Sequence edits in a nanobody designed against a peptidyl-prolyl cis-trans isomerase

The target is the peptidyl-prolyl cis-trans isomerase of Chishuiella changwenlii.

Target sequence: MGVAELLQKRKKELAEKNAAEGLAFREAFKQNENVIETPSGLLYEIITKGDGVMPVMSDTVLCHYHGTNINNEVFDSSVQRKKPAAFPLENVIKGWAEGVLLMPVGSKYRFVINPELGYKNREISKELGPQSTMIFEIDLLGIL

Starting nanobody (VHH), numbered sequentially along the chain: EVQLVESGGGLVQAGGSLRLSCVASGITVSESMLAWYRQPPGNERDWVATISSIMIDYADSVKGRFTVSRDNAKNTLYLQMNSLEPEDTATYYCWDVNRDIWGQGTLVTVSS

Backbone model:
Amino acid sequence: MGVAELLQKRKKELAEKNAAEGLAFREAFKQNENVIETPSGLLYEIITKGDGVMPVMSDTVLCHYHGTNINNEVFDSSVQRKKPAAFPLENVIKGWAEGVLLMPVGSKYRFVINPELGYKNREISKELGPQSTMIFEIDLLGIL
Amino acid sequence: EVQLVESGGGLVQAGGSLRLSCVASGITVSESMLAWYRQPPGNERDWVATISSIMIDYADSVKGRFTVSRDNAKNTLYLQMNSLEPEDTATYYCWDVNRDIWGQGTLVTVSS
Repeated sequence: MGVAELLQKRKKELAEKNAAEGLAFREAFKQNENVIETPSGLLYEIITKGDGVMPVMSDTVLCHYHGTNINNEVFDSSVQRKKPAAFPLENVIKGWAEGVLLMPVGSKYRFVINPELGYKNREISKELGPQSTMIFEIDLLGIL
Repeated sequence: EVQLVESGGGLVQAGGSLRLSCVASGITVSESMLAWYRQPPGNERDWVATISSIMIDYADSVKGRFTVSRDNAKNTLYLQMNSLEPEDTATYYCWDVNRDIWGQGTLVTVSS
């Protein structure tokens, strides 16, 4: 078995593990009364509901965000960086775009993003491998 | 708009070195989670390395040979590739992880 074939086998095994564990996590998360599921399978809960304007797909939004896997291991965080980030909504993953469109400015939501709305089989880091479920807390600070 | 432009690819002998560049516009490299991927001929894109303000990580196949870095003044991501092997032959892409934006790629060919 060559190096490429061995790496592909390892990736498949990790994807299956992550998919199974992620599904179990998402099914448990749905049981919370405060959790809402969209038709796409995106799960969210409202931590703080803002009273500002709603963004549209053509907007660039200013956010703080904190992203982890289902084991609470951080893979990216503007909060830890102590500087918010700006995103054109048409240039983000599907789960982010859908999620942020639900948020009035001033809101903080927690999203649980199934792999189909995220990075699918892409490996991003050892903490966020193929078929990973992502957890994002997003604080929508404004529209630029 | 966000753009990523790779360069620095070419033909190199096994055992040699190359440095790839990815110049970013529309984002700030020091505040972004950026990755290198590669697509060998006839194969899927494979993860190579990821860098952000809080982490640097490498695929096992390149660890110890490749180094990812950033030059914030030039808003540029680098991939230093040492001890190149024929299996490193691929088109190399930089990727903005959070924005899901890819560059056009730069071809690296490692000859035996």

All structures and outcomes described here come from computation, and none has been measured in an experiment.

The first variant changes binder arginine 99 to aspartate, in CDR3. The starting design, which is the initial reference, cannot be placed reliably on the target, so the arginine has no assignable contacts. Predicted binding is weaker. The variant's placement is also uncertain, which leaves the effect of this charge reversal unexplained, and the edit is dropped.

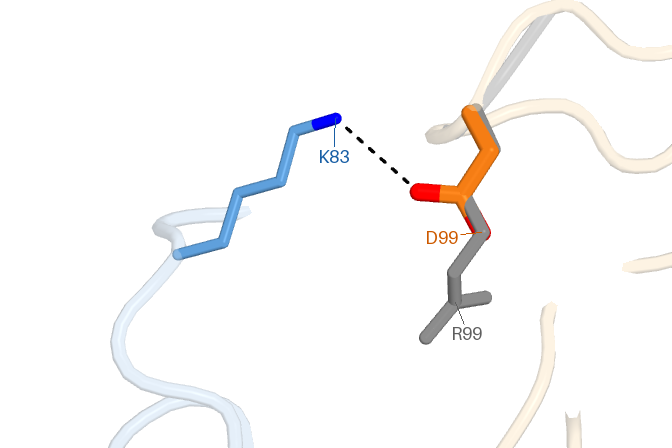
Arginine 99 to aspartate near target Lys83, with the old binder laid onto the new pose and the old side chain in gray, the new one in orange and the target in blue. Dashes in these pictures mark polar contacts in a single prediction; the discussion ignores those that don't recur across predictions.

The next variant combines isoleucine 54 to leucine, in CDR2, with isoleucine 101 to valine, in CDR3. Neither isoleucine has defined contacts. The variant is expected to be a much stronger binder and becomes the reference. Binder Leu54 rests against target Asp76, Ser77 and Gln80, and binder Val101 against target Asn91. Both edits preserve hydrophobic character, which suggests a matter of shape, but their contributions cannot be separated.

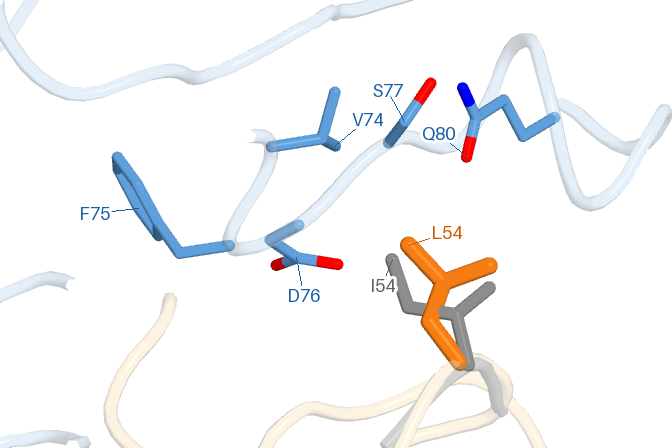
Isoleucine 54 to leucine, with target Val74, Phe75, Asp76, Ser77 and Gln80.

In CDR2, methionine 55 to isoleucine replaces a residue that only grazes target Ser125. Predicted binding is stronger, and the edit is carried forward. Ile55 keeps that faint contact and adds another with target Phe75. A less flexible, branched side chain may settle more readily beside the aromatic ring, although such light contacts explain little.

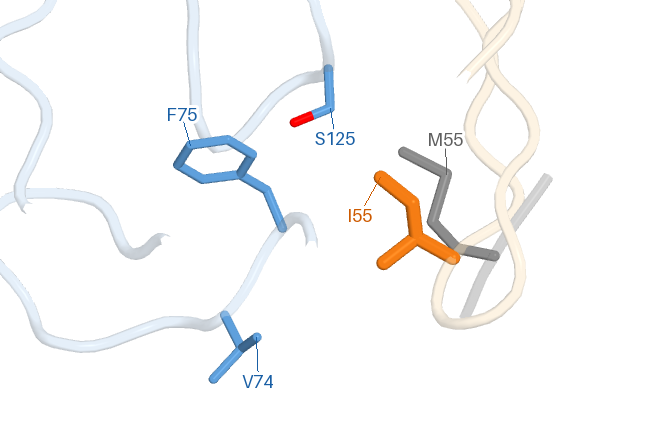
Methionine 55 to isoleucine, with target Val74, Phe75 and Ser125.

Arginine 99 to threonine alters a CDR3 residue that now lies against target Asn91. This variant is expected to bind much more weakly, so the reference keeps its arginine. Thr99 makes only marginal contact with Asn91. The short, branched side chain probably lacks the reach to cover this part of the target.

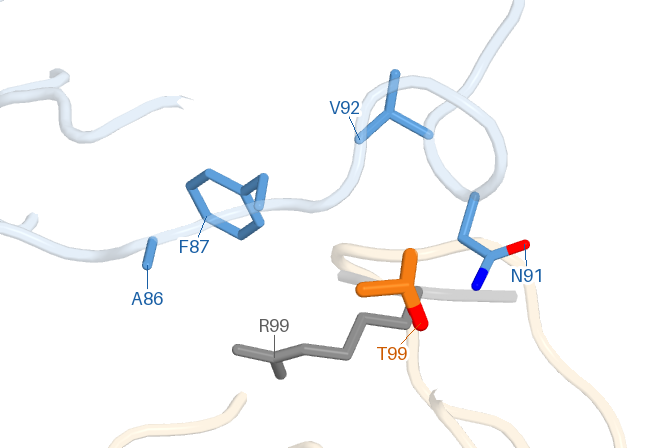
Arginine 99 to threonine, with target Ala86, Phe87, Asn91 and Val92.

In CDR1, glutamate 31 to phenylalanine replaces a side chain that lies along target Lys83 and forms a salt bridge with it. Predicted binding is much weaker, and the edit is discarded. The variant no longer adopts a dependable position on the target. An aromatic ring cannot form the salt bridge, which may help to orient the nanobody, and its bulk could add to the cost.

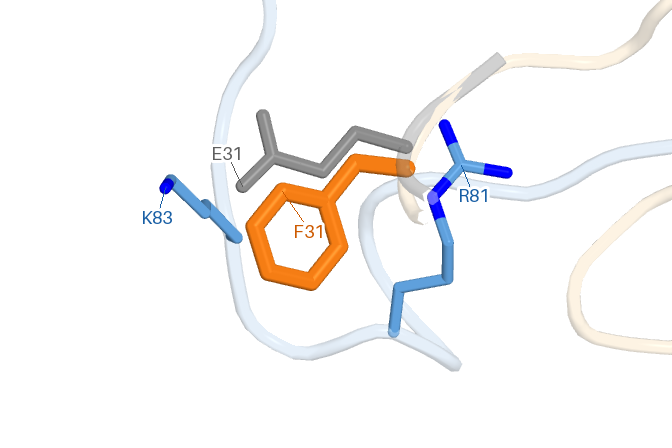
Glutamate 31 to phenylalanine, with target Arg81 and Lys83.

Asparagine 98 to methionine changes a CDR3 residue that hydrogen-bonds to target Asp76 and contacts target Phe87. Predicted binding is much stronger, and this variant becomes the reference. Met98 sits among target Tyr65, Phe87, Trp96 and Phe136, while binder Glu31 gains contact with target Arg81. A flexible, nonpolar side chain likely fills this aromatic pocket better than a short amide does, more than repaying the lost hydrogen bond.

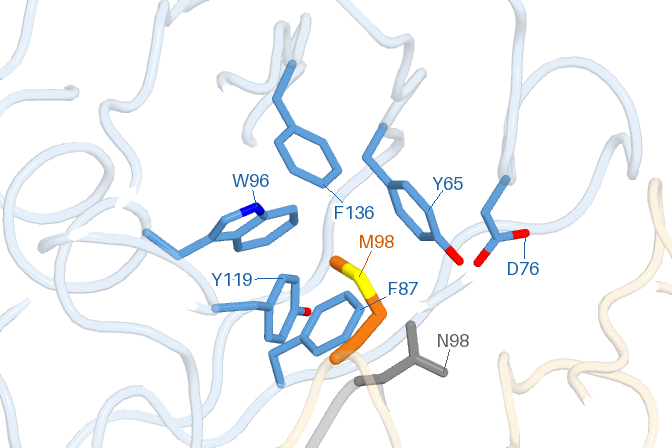
Asparagine 98 to methionine, with target Tyr65, Asp76, Phe87, Trp96, Tyr119 and Phe136.

Serine 52 to alanine, in CDR2, involves a residue in light contact with target Phe75 and Asp76. The variant is expected to be a weaker binder and is set aside. Ala52 brushes the same residues, but binder Glu31, Thr50 and Leu54 lose their packing against target Arg81, Ile124 and Asp76, respectively. The serine hydroxyl may help to hold the loop in a shape that supports the wider interface.

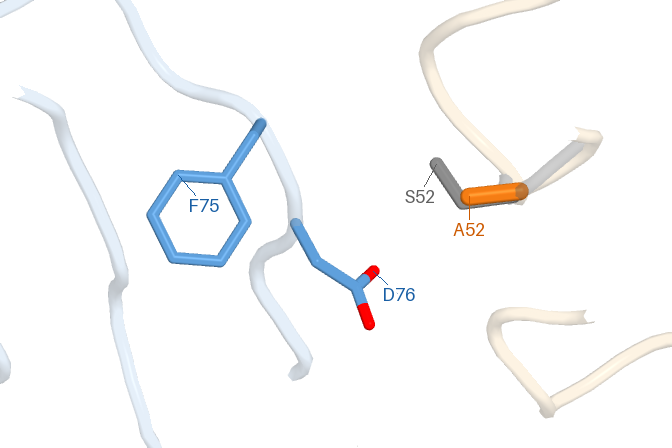
Serine 52 to alanine, with target Phe75 and Asp76.

Glutamate 31 to glycine, in CDR1, is next paired with arginine 99 to asparagine, in CDR3. In the reference, Glu31 contacts target Arg81 and forms its salt bridge with Lys83, while Arg99 hydrogen-bonds to the backbone of target Ala86 and lies against Phe87 and Asn91. Predicted binding is much weaker, and neither edit is kept. Gly31 retains only a backbone hydrogen bond to Arg81, Asn99 contacts only Asn91, and binder Thr50 loses its packing against target Ile124. Shortening either side chain could account for the loss.

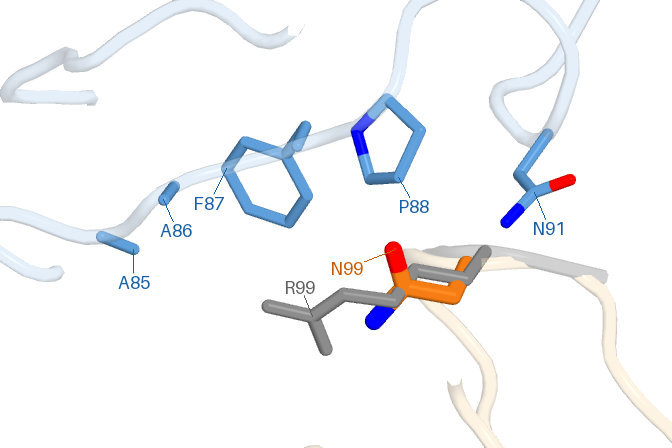
Arginine 99 to asparagine, with target Ala85, Ala86, Phe87, Pro88 and Asn91.

Methionine 98 to threonine changes the CDR3 residue surrounded by target Tyr65, Phe87, Trp96 and Phe136. A much weaker binder is predicted, and methionine stays. Thr98 still meets Phe87 and Trp96 but not Tyr65 or Phe136. A new hydrogen bond between its backbone and that of target Ile93 does not compensate, nor does a contact between binder Asp100 and Ile93. The pocket appears to need a longer nonpolar side chain.

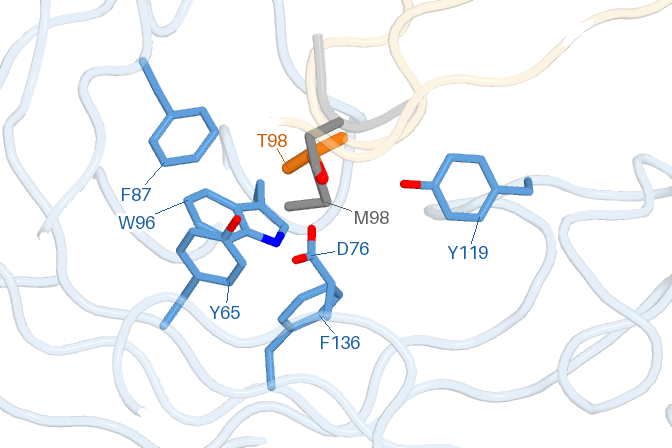
Methionine 98 to threonine, with target Tyr65, Asp76, Phe87, Trp96, Tyr119 and Phe136.

Further along CDR3, valine 101 to leucine enlarges a residue that by now only skims target Asn91. Predicted binding is about the same, and the reference stands. Leu101 has no persistent contact with the target, and binder Glu31 loses its packing against target Arg81 at no evident cost. Position 101 seems to lie at the edge of the interface.

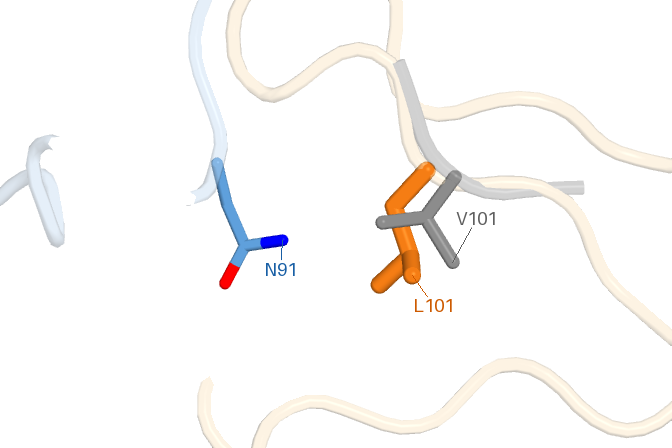
Valine 101 to leucine, with target Asn91.

Valine 101 to alanine shortens the same side chain, with its light touch on target Asn91. The variant is expected to bind about as well as the reference, which keeps valine. Ala101 makes no lasting target contact. Tolerance of both a larger and a smaller residue suggests that this side chain contributes little directly.

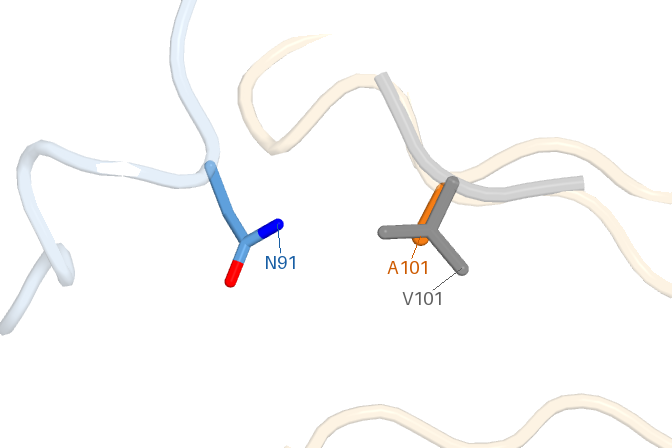
Valine 101 to alanine, with target Asn91.

Aspartate 57 to arginine reverses a charge in CDR2. The aspartate contacts target Ser125 and Lys126, hydrogen-bonds to the Lys126 backbone and sits near the similarly charged Glu127. Predicted binding is essentially unchanged, and the edit is not adopted. Arg57 still contacts Ser125 and Lys126 and forms a salt bridge with Glu127, but brings positive charge close to Lys126. That lysine loses both its salt bridge with binder Asp60 and its proximity to binder Lys63. Binder Tyr37 gains contact with target Arg122, while binder Met33 loses contact with target Ile124. These gains and losses plausibly cancel.

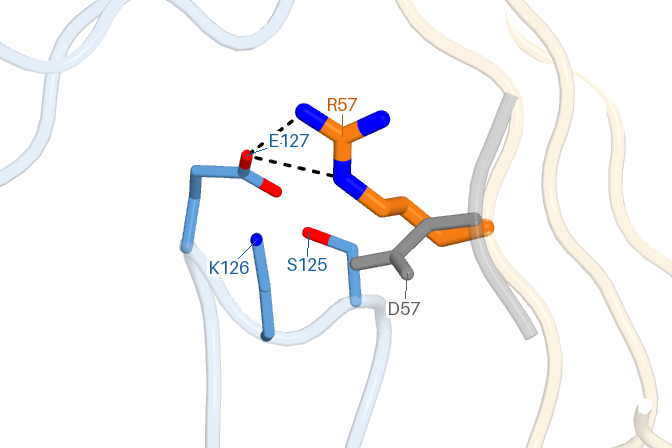
Aspartate 57 to arginine, with target Ser125, Lys126 and Glu127.

Leucine 54 to valine trims the CDR2 residue that rests against target Asp76, Ser77 and Gln80. The variant is expected to be a stronger binder and becomes the reference. Val54 keeps Asp76 and Ser77 and exchanges Gln80 for target Val74. Binder Ser52 now presses against Asp76, and the backbone of binder Ser53 hydrogen-bonds to it. The smaller side chain may let the loop settle closer to this target strand.

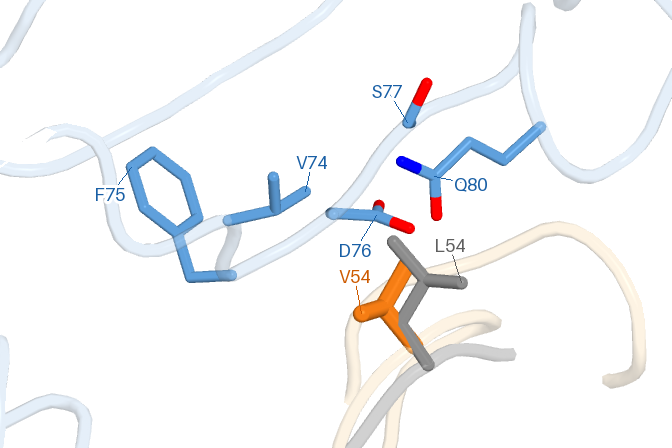
Leucine 54 to valine, with target Val74, Phe75, Asp76, Ser77 and Gln80.

Another variant joins serine 30 to tryptophan, in CDR1, with serine 52 to proline, in CDR2. Ser30 lightly touches target Arg81, while Ser52 hydrogen-bonds to the backbone of target Phe75 and contacts Asp76. Predicted binding is much weaker, and both edits are dropped. No reliable arrangement of the complex emerges. Proline removes the hydroxyl and constrains the backbone, and tryptophan adds considerable bulk, so either or both could be responsible.

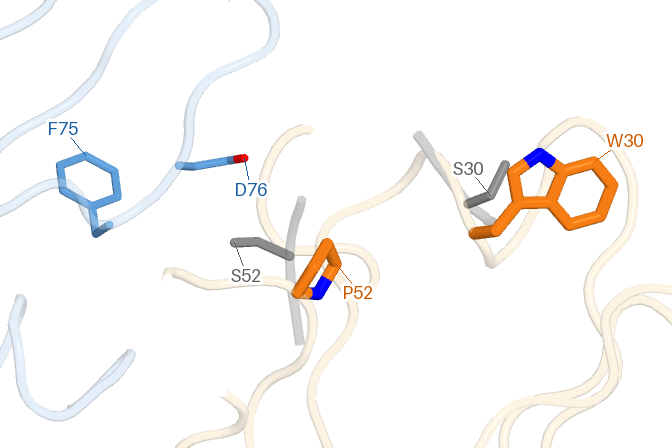
Serine 52 to proline and serine 30 to tryptophan, with target Phe75 and Asp76.

Arginine 99 to glutamine changes the CDR3 residue that bonds to the backbone of target Ala86 and contacts Phe87 and Asn91. Expected binding is comparable to that of the reference, and arginine is retained. Gln99 lies against Phe87 and hydrogen-bonds to Asn91, although binder Met98 loses contact with target Tyr65. Taken with the earlier variants, this suggests that a long polar side chain matters more here than a positive charge.

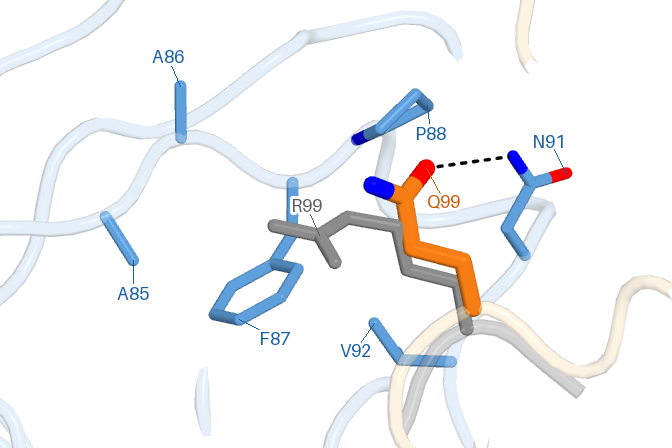
Arginine 99 to glutamine, with target Ala85, Ala86, Phe87, Pro88, Asn91 and Val92.

Tyrosine 58 to aspartate replaces a CDR2 residue in marginal contact with target Lys126. Predicted binding hardly changes, and the reference is kept. Asp58 forms a backbone hydrogen bond and a salt bridge with Lys126, and binder Asp57 gains a salt bridge to the same lysine. These pairings may bring little net benefit because water competes for charged groups at a protein surface.

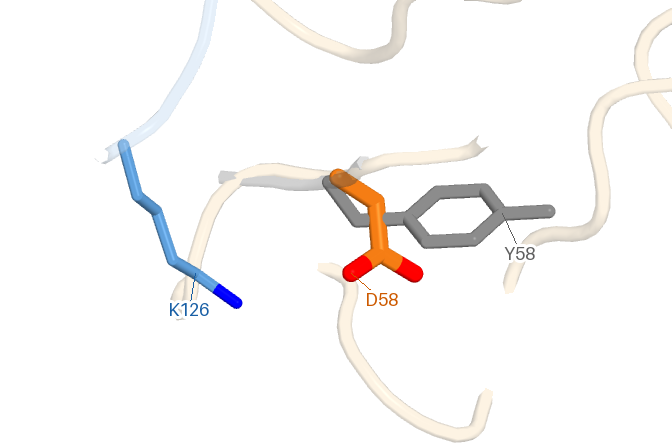
Tyrosine 58 to aspartate, with target Lys126.

Glutamate 31 to leucine, in CDR1, is combined with serine 53 to glutamate, in CDR2. Glu31 engages target Arg81 and Lys83, while Ser53 contacts and hydrogen-bonds to Arg81 and bonds through its backbone to target Asp76. The variant is expected to be a weaker binder and is not carried forward. Leu31 still lies against Lys83 and Glu53 against Arg81, but the salt bridge and the hydrogen bonds are gone. Packing alone apparently cannot replace these polar interactions, though neither edit is tested by itself.

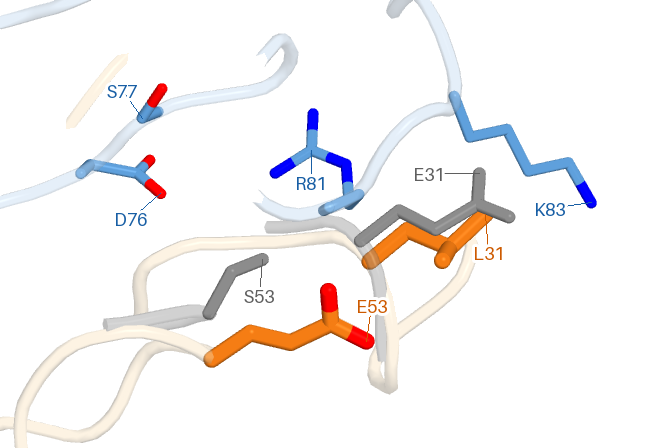
Glutamate 31 to leucine and serine 53 to glutamate, with target Asp76, Ser77, Arg81 and Lys83.

Tyrosine 58 to serine returns to the CDR2 residue that grazes target Lys126. Predicted binding is about the same, so tyrosine remains. Ser58 makes a backbone hydrogen bond to Lys126, and binder Asp57 again gains a salt bridge with that lysine. Since aromatic, acidic and small polar residues fare alike, the side chain at position 58 probably matters little.

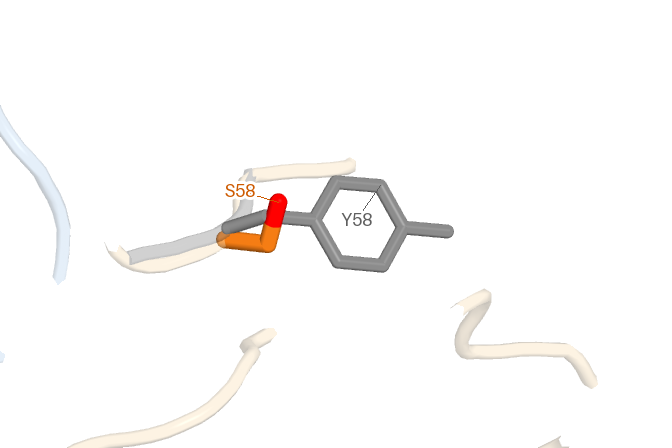
Tyrosine 58 to serine, with no target residue near enough to be drawn.

The best design overall is the reference established by leucine 54 to valine, and it is expected to be a much stronger binder than the starting design. Its net edits are isoleucine 54 to valine, methionine 55 to isoleucine, asparagine 98 to methionine and isoleucine 101 to valine, and its interface is predicted with confidence.

Final sequence: EVQLVESGGGLVQAGGSLRLSCVASGITVSESMLAWYRQPPGNERDWVATISSVIIDYADSVKGRFTVSRDNAKNTLYLQMNSLEPEDTATYYCWDVMRDVWGQGTLVTVSS

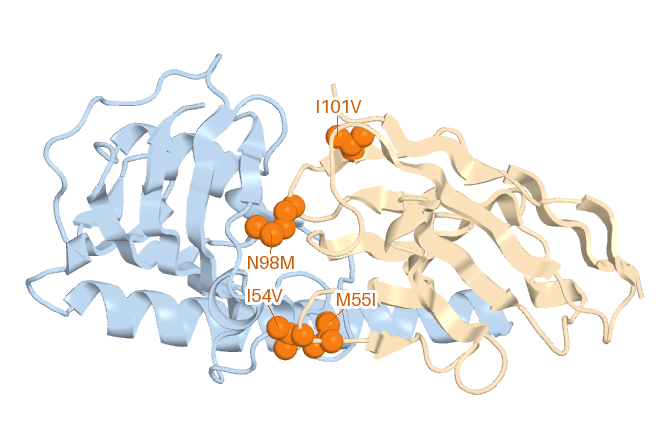
The whole final complex, with the target in pale blue, the binder in pale orange and the side chains that differ from the start as orange spheres.

Against this target, the predictions favor a long nonpolar side chain at binder position 98, where methionine reaches the aromatic pocket of target Tyr65, Phe87, Trp96 and Phe136. Beside it they favor a long polar residue, arginine or glutamine, at position 99, and in CDR1 a glutamate at position 31 to pair with target Lys83. Along target Val74 to Ser77, they favor a compact CDR2 with serine at position 52, probably also at 53, and branched hydrophobic residues at 54 and 55.

In the modelled complex, binder Met33, Trp47, Thr50, Trp95 and Val97 also gather around target Ile124, binder Tyr37 bonds to the backbone of target Glu123, and binder Asp100 pairs with target Arg122, although no variant tests these positions. Binder positions 57, 58 and 101 tolerate the alternatives tried, and new salt bridges to target Lys126 or Glu127 bring no clear predicted gain. The predictions argue against short polar residues at positions 98 and 99, against removing the hydroxyl at 52, and against giving up the acidic side chain at 31.